Student: The target is the SWIB domain-containing protein from Rhodosorus marinus.

Target sequence: MNSVLSKVSRVASPAYSGHVRNLARGADKSGSAFYKTYELKPEMASFLGQSSMTSQAALKALYDYINANGLRSGKTITCDSKLKAISGKTEMTPPDVMKMMWQNLVR

Starting binder: QKKKIKILSKILKILNKIILEIEDEIDRLEEEGSEESEKKIKILEKILRILEKIFEKLMMMYFLAKWEEEEENQ

Tutor: All structures and effects here come from computational predictions assessed at the interface, not from measurements.

Student: Should I expect E to D at position 21, E to T at 31 and L to F at 64 to boost binding?

Tutor: No, expect a decline. Neither glutamate holds a steady target contact, while binder L64 rests against target P95. Phenylalanine may crowd that proline, but the variant cannot be placed reliably. The starting design remains our template.

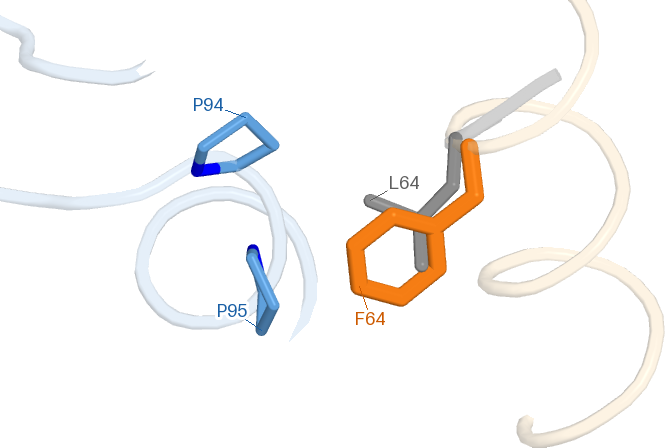
L to F at position 64 near target P94 and P95, with old side chains gray, new ones orange and target residues blue. The close-ups each come from a single predicted structure, whose polar contacts are dashed; only those that persist from model to model count as bonds in the text.

Student: Do E to D at position 52 and F to Y at 63 favour binding or disfavour it?

Tutor: They are predicted to disfavour it. Binder E52 forms a salt bridge with target K36, and binder F63 nestles among target L59, Y63, P94, V97 and M98. A shorter acid or a hydroxyl in that greasy pocket could hurt, though the new pose is uncertain.

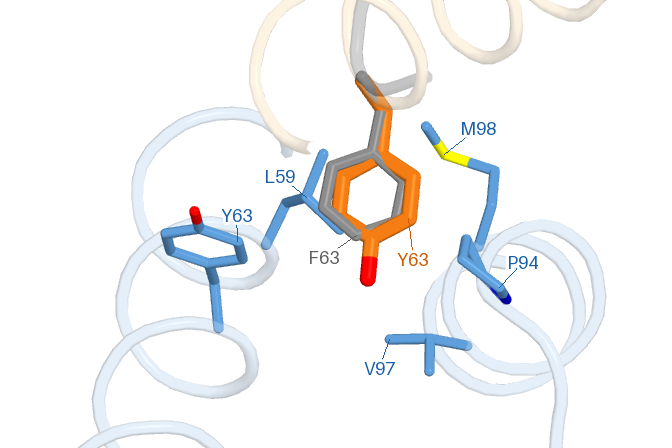
F to Y at position 63 amid target L59, Y63, P94, V97 and M98.

Student: What is your best estimate for E to R at position 56 with K to L at 66?

Tutor: They strengthen binding, by this estimate, and give us a new template. Binder R56 still lies against target W102 but gives up the salt bridge to target R107. Position 66 grazes target Y63 before and after. The pose shifts, and these contacts don't explain the gain.

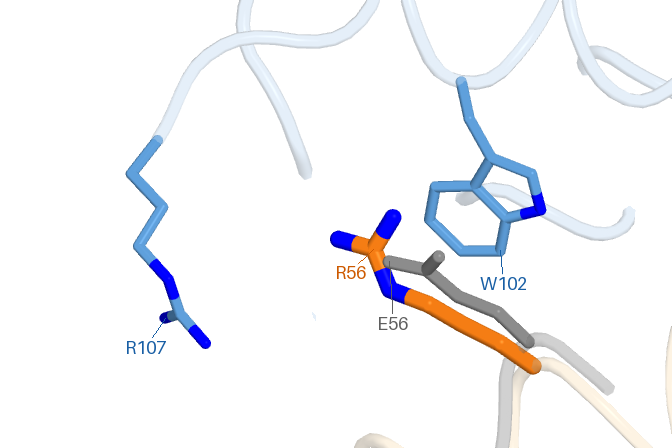
E to R at position 56 beside target W102 and R107.

Student: With N to K at position 16, E to D at 23 and M to L at 59, does the binder become less sticky?

Tutor: Yes, far less, as modelled. In the template's first helix, N16 hydrogen-bonds to the backbone of target F34 and K36, and E23 pairs with K36. In its second, M59 lies along target S55, Q56 and L59. All three change, and no dependable pose emerges.

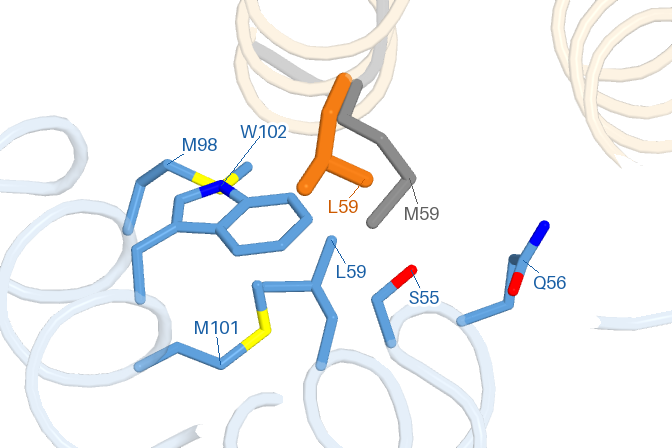
M to L at position 59 near target S55, Q56, L59, M98 and W102.

Student: What follows from E to D at position 23 with F to I at 63?

Tutor: Decline, predicted to be steep. Aspartate has less reach toward target K36, and branched isoleucine may fill the hydrophobic pocket less well than a flat ring. Without a trustworthy pose, both are inferences.

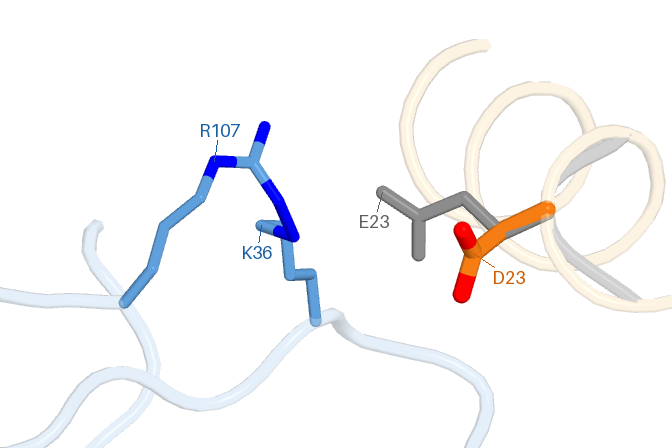
E to D at position 23 with target K36 and R107.

Student: Should I expect a boost from F to V at position 63 with L to M at 66?

Tutor: No, expect a large decline, with the binder's placement unresolved. Binder L66 only brushes target Y63, so the likelier cause is valine leaving much of the pocket empty.

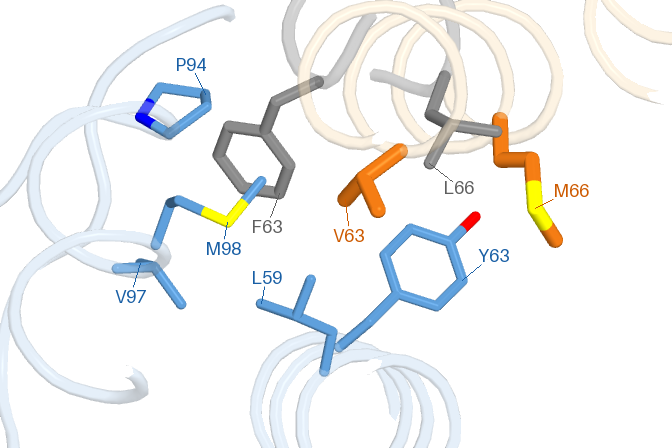
F to V at position 63 and L to M at 66 near target L59, Y63, P94, V97 and M98.

Student: Do N to Y at position 16, E to R at 52 and M to Y at 59 favour binding?

Tutor: They strongly disfavour it in the prediction, which finds no settled pose. Binder E52 pairs with target R107 in this template, so arginine could turn attraction into repulsion. The tyrosines also bring bulk to close-fitting positions.

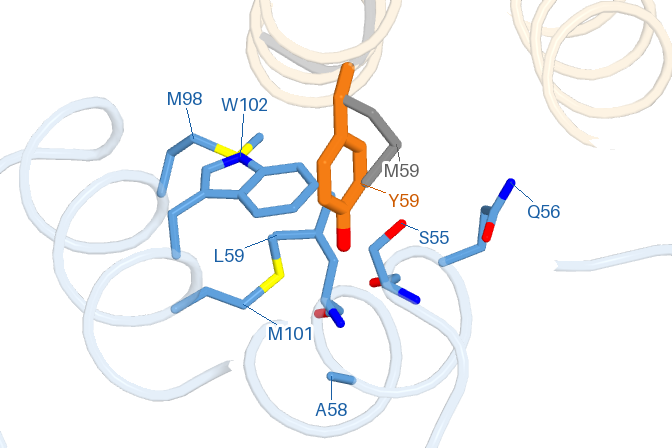
M to Y at position 59 near target S55, Q56, L59, M98 and W102.

Student: Would you estimate that F to H at position 55 with F to V at 63 strengthens, weakens or preserves binding?

Tutor: Weakens it greatly, by this estimate, leaving the pose in doubt. Binder F55 leans on target W102, and histidine offers a smaller, more polar ring. Valine again shrinks the pocket residue, so I can't apportion the loss.

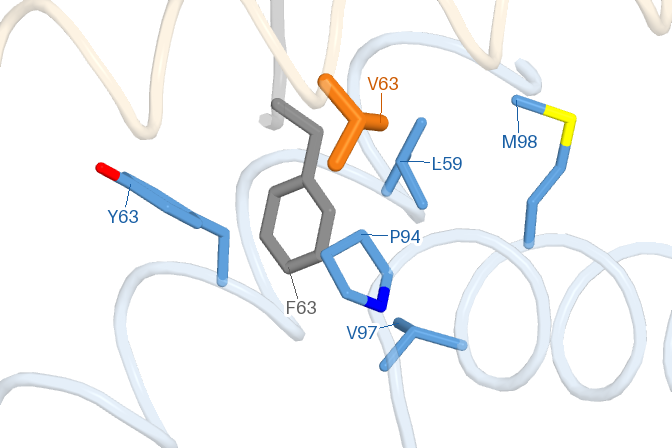
F to V at position 63 amid target L59, Y63, P94, V97 and M98.

Student: Is the binder less sticky with K to R at position 17 and F to H at 63?

Tutor: Yes, much less is the prediction, with no reliable placement. Binder K17 just skims target F34, and arginine keeps its charge. I suspect histidine more, since its polar nitrogens would face mostly hydrophobic neighbours.

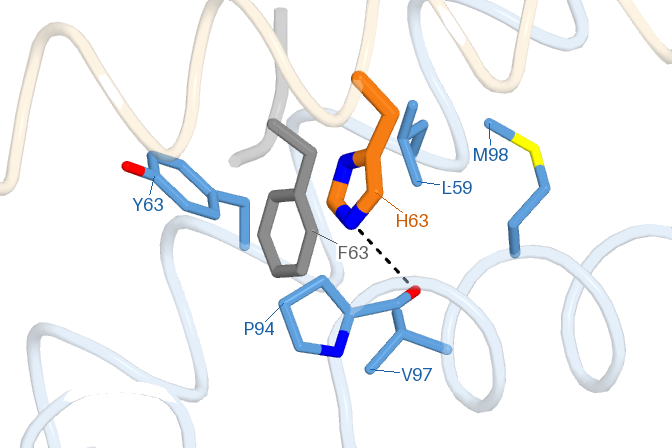
F to H at position 63 amid target L59, Y63, P94, V97 and M98.

Student: A verdict on K to I at position 13 with N to Y at 16?

Tutor: Decline, and a large computed one. Binder K13 and N16 both touch target Y35. Tyrosine may be too big to reproduce asparagine's hydrogen bonds to that loop's backbone, but the pose is too uncertain to tell.

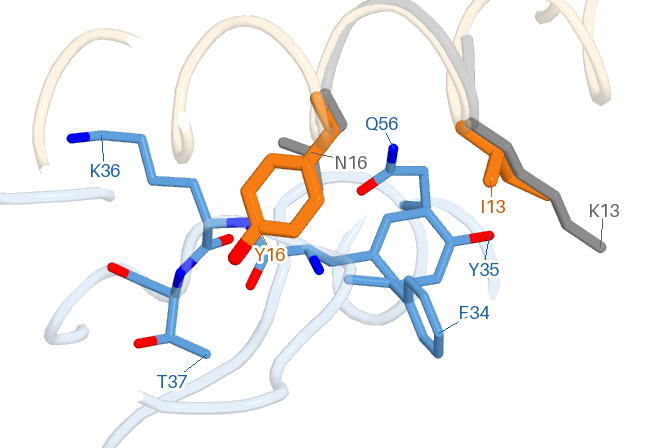
K to I at position 13 and N to Y at 16 beside target F34, Y35 and K36.

Student: Should M to Y at position 59 with L to F at 64 boost binding?

Tutor: No, expect a sharp decline and no clear docking. Rigid rings replace slimmer side chains against target S55, Q56 and L59, and against target P95. Crowding is plausible at either position.

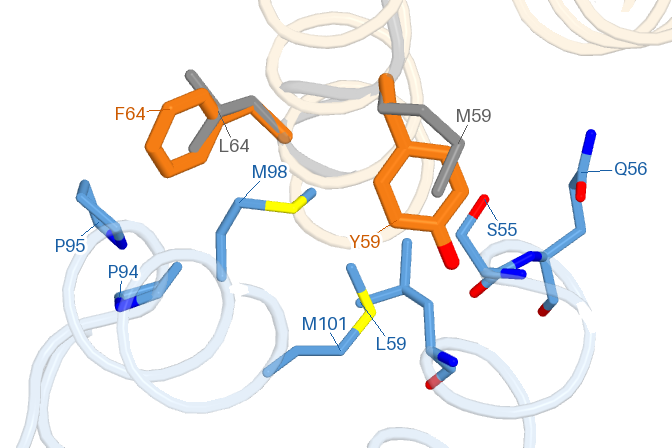
M to Y at position 59 and L to F at 64 near target S55, Q56, L59 and P95.

Student: Do E to I at position 23 and E to Y at 70 favour or disfavour binding?

Tutor: They disfavour it heavily, as modelled, and the pose becomes unreliable. Isoleucine cannot form a salt bridge with target K36. Binder E70 has only glancing contact with target Y63 and R72, though its charge may complement that arginine.

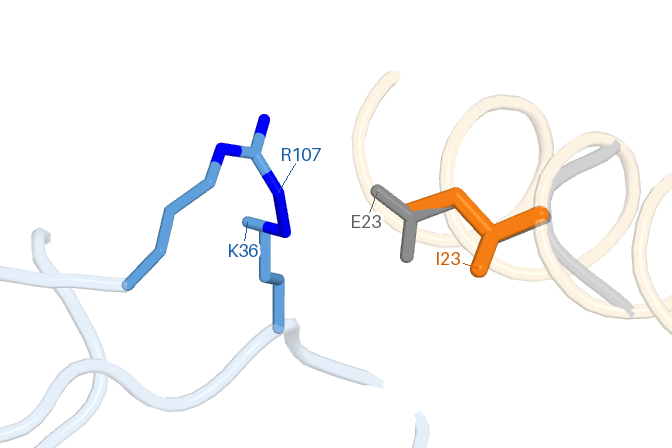
E to I at position 23 with target K36 and R107.

Student: Your best estimate for N to E at position 16 with F to L at 63?

Tutor: Much weaker binding, by this estimate, with no convincing pose. Glutamate lacks asparagine's side-chain donor for backbone carbonyls. Leucine stays hydrophobic but may not match the ring's shape in the pocket.

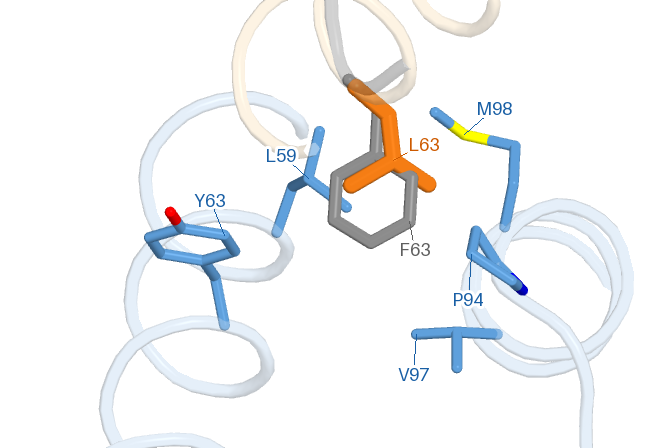
F to L at position 63 amid target L59, Y63, P94, V97 and M98.

Student: Do K to D at position 17, E to D at 52 and E to P at 70 make it less sticky?

Tutor: Yes, predictably less so in the computed complex. None of the three keeps a steady contact, and position 52 loses its salt bridge to target R107. The pose shifts, parting binder K13 and N16 from target Y35. Proline may also disturb the helix.

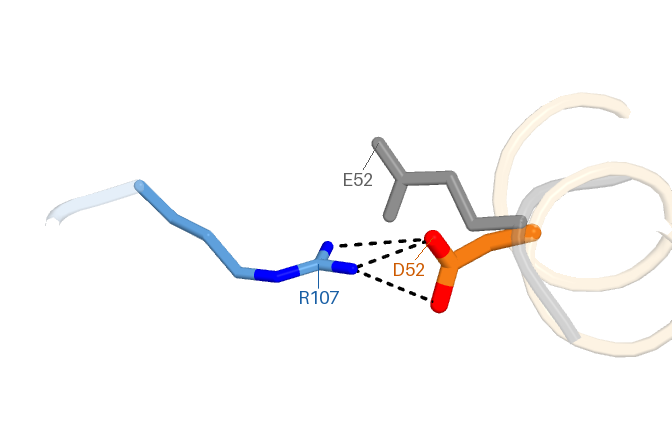
E to D at position 52 with target R107.

Student: N to S at position 16 with E to D at 23?

Tutor: Improvement, as predicted, so this becomes the template. Binder S16 keeps the hydrogen bond to target F34's backbone and the contact with Y35, and binder K13 gains contact with F34. Binder D23 loses the salt bridge, only grazing target R25 and K36. A small polar residue may let the loop settle closer, but neither edit is tested alone.

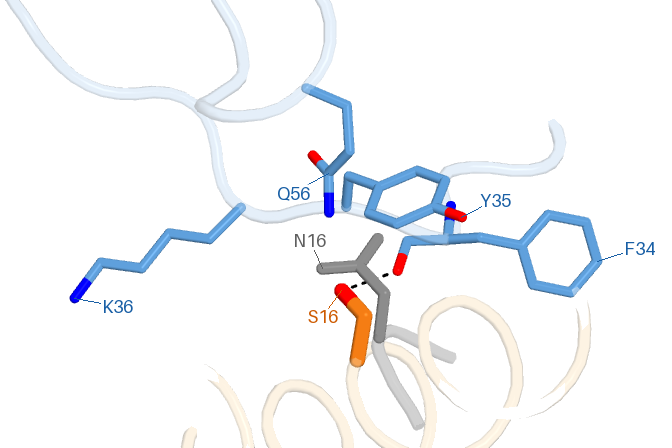
N to S at position 16 beside target F34, Y35, K36 and Q56.

Student: Should I expect R to K at position 56 with L to N at 66 to boost binding?

Tutor: No, expect a decline. Binder K56 still meets target W102, but L66, now snug against target Y63 with a backbone hydrogen bond, gives way to an asparagine that scarcely reaches it. Binder K13 also leaves target F34. Those losses may outweigh binder D23 pairing with target K36 and binder M59 reaching target M98.

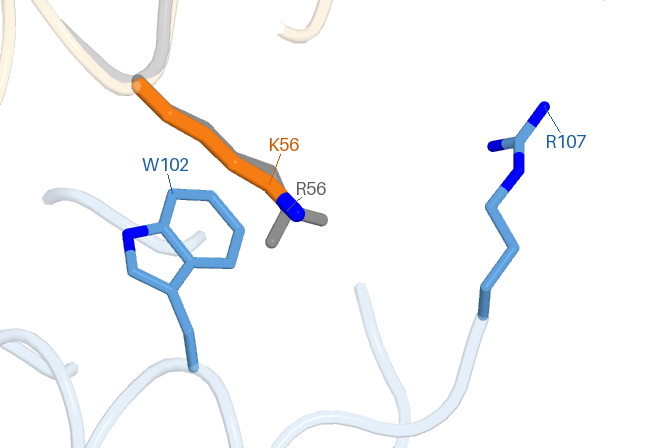
R to K at position 56 beside target W102 and R107.

Student: Do K to R at position 17, E to I at 21 and D to N at 24 favour binding?

Tutor: They favour it in the prediction, and the template takes all three. Binder K17 touches target F34, whereas R17 also hydrogen-bonds to its backbone and reaches Y35. Position 21 stays off the interface, and 24 loses a salt bridge to target R25. Binder K13 loses its contact with F34 and S16 its hydrogen bond there, but S16, I19 and D23 engage target K36. A better grip on this loop may explain the gain.

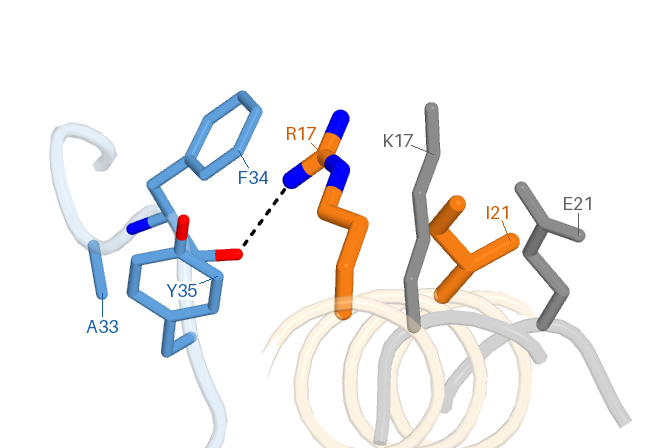
K to R at position 17 and E to I at 21 near target A33, F34 and Y35.

Student: What do you estimate for E to H at position 31 with F to Y at 63?

Tutor: Weaker binding, by this estimate. Position 31 loses a faint contact with target R21. The new tyrosine stays in the pocket and hydrogen-bonds to target P94's backbone, but loses contact with target Y63, while binder M59 leaves target W102. The added bond may not repay the disturbed packing.

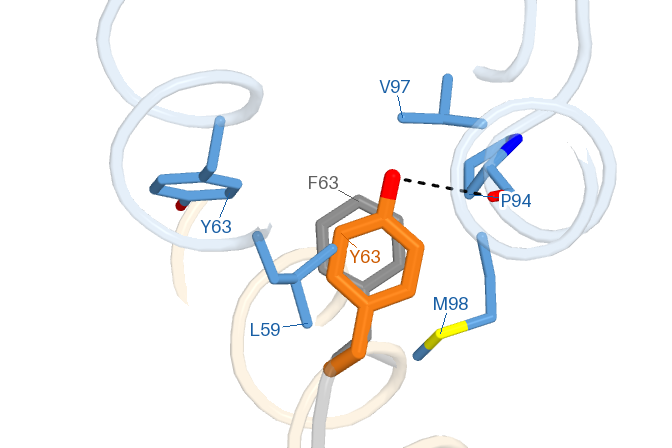
F to Y at position 63 amid target L59, Y63, P94, V97 and M98.

Student: With R to K at position 56 and M to L at 59, is the binder less sticky?

Tutor: Yes, as modelled. Lysine, like arginine, sits against target W102 and near the like-charged R107. Leucine retains target L59, M98 and W102 but misses S55 and Q56, suggesting methionine's reach matters. Binder W67 gains contact with target I66, apparently too little to compensate.

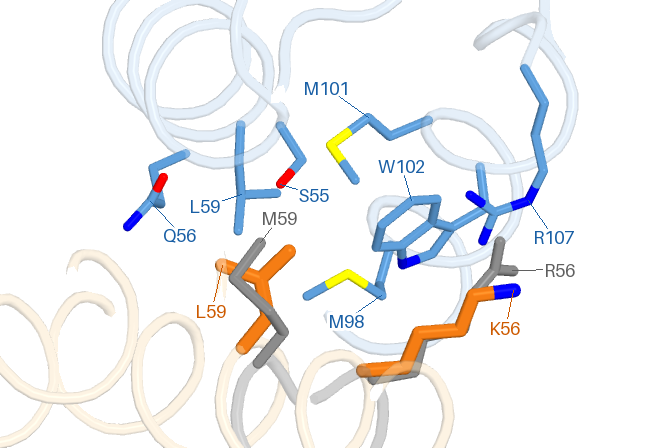
R to K at position 56 and M to L at 59 near target S55, Q56, L59, M98, W102 and R107.

Student: Which design is best overall?

Tutor: The current template, predicted to bind far better than the start, with a confidently modelled interface. It carries N to S at position 16, K to R at 17, E to I at 21, E to D at 23, D to N at 24, E to R at 56 and K to L at 66.

Final binder: QKKKIKILSKILKILSRIILIIDNEIDRLEEEGSEESEKKIKILEKILRILEKIFRKLMMMYFLALWEEEEENQ

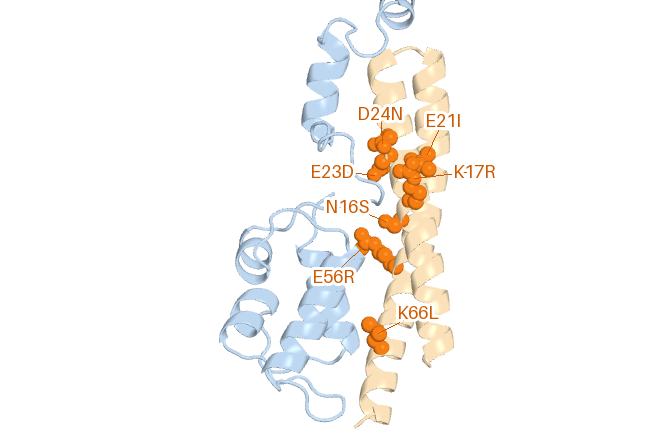
The final complex, target pale blue and binder pale orange, with side chains that differ from the start as orange spheres.

Student: What does this target want from a binder?

Tutor: The predictions favour a largely hydrophobic second helix: F63 in the pocket, flexible M59 alongside, F55 and R56 against target W102, M60 by target P95 and M98, and L66 and W67 against target Y63. Binder E52 and E71 flank these, pairing with target R107 and R72.

On the first helix, they favour small polar S16, long R17 and hydrophobic L20 against the target's F34 to K36 loop, with an acid at 23 for K36.

They discourage replacing F63 or M59, putting large residues at 16 or phenylalanine at 64, and shortening or reversing the acid at 52. Since every variant combines edits, these preferences are inferred from patterns.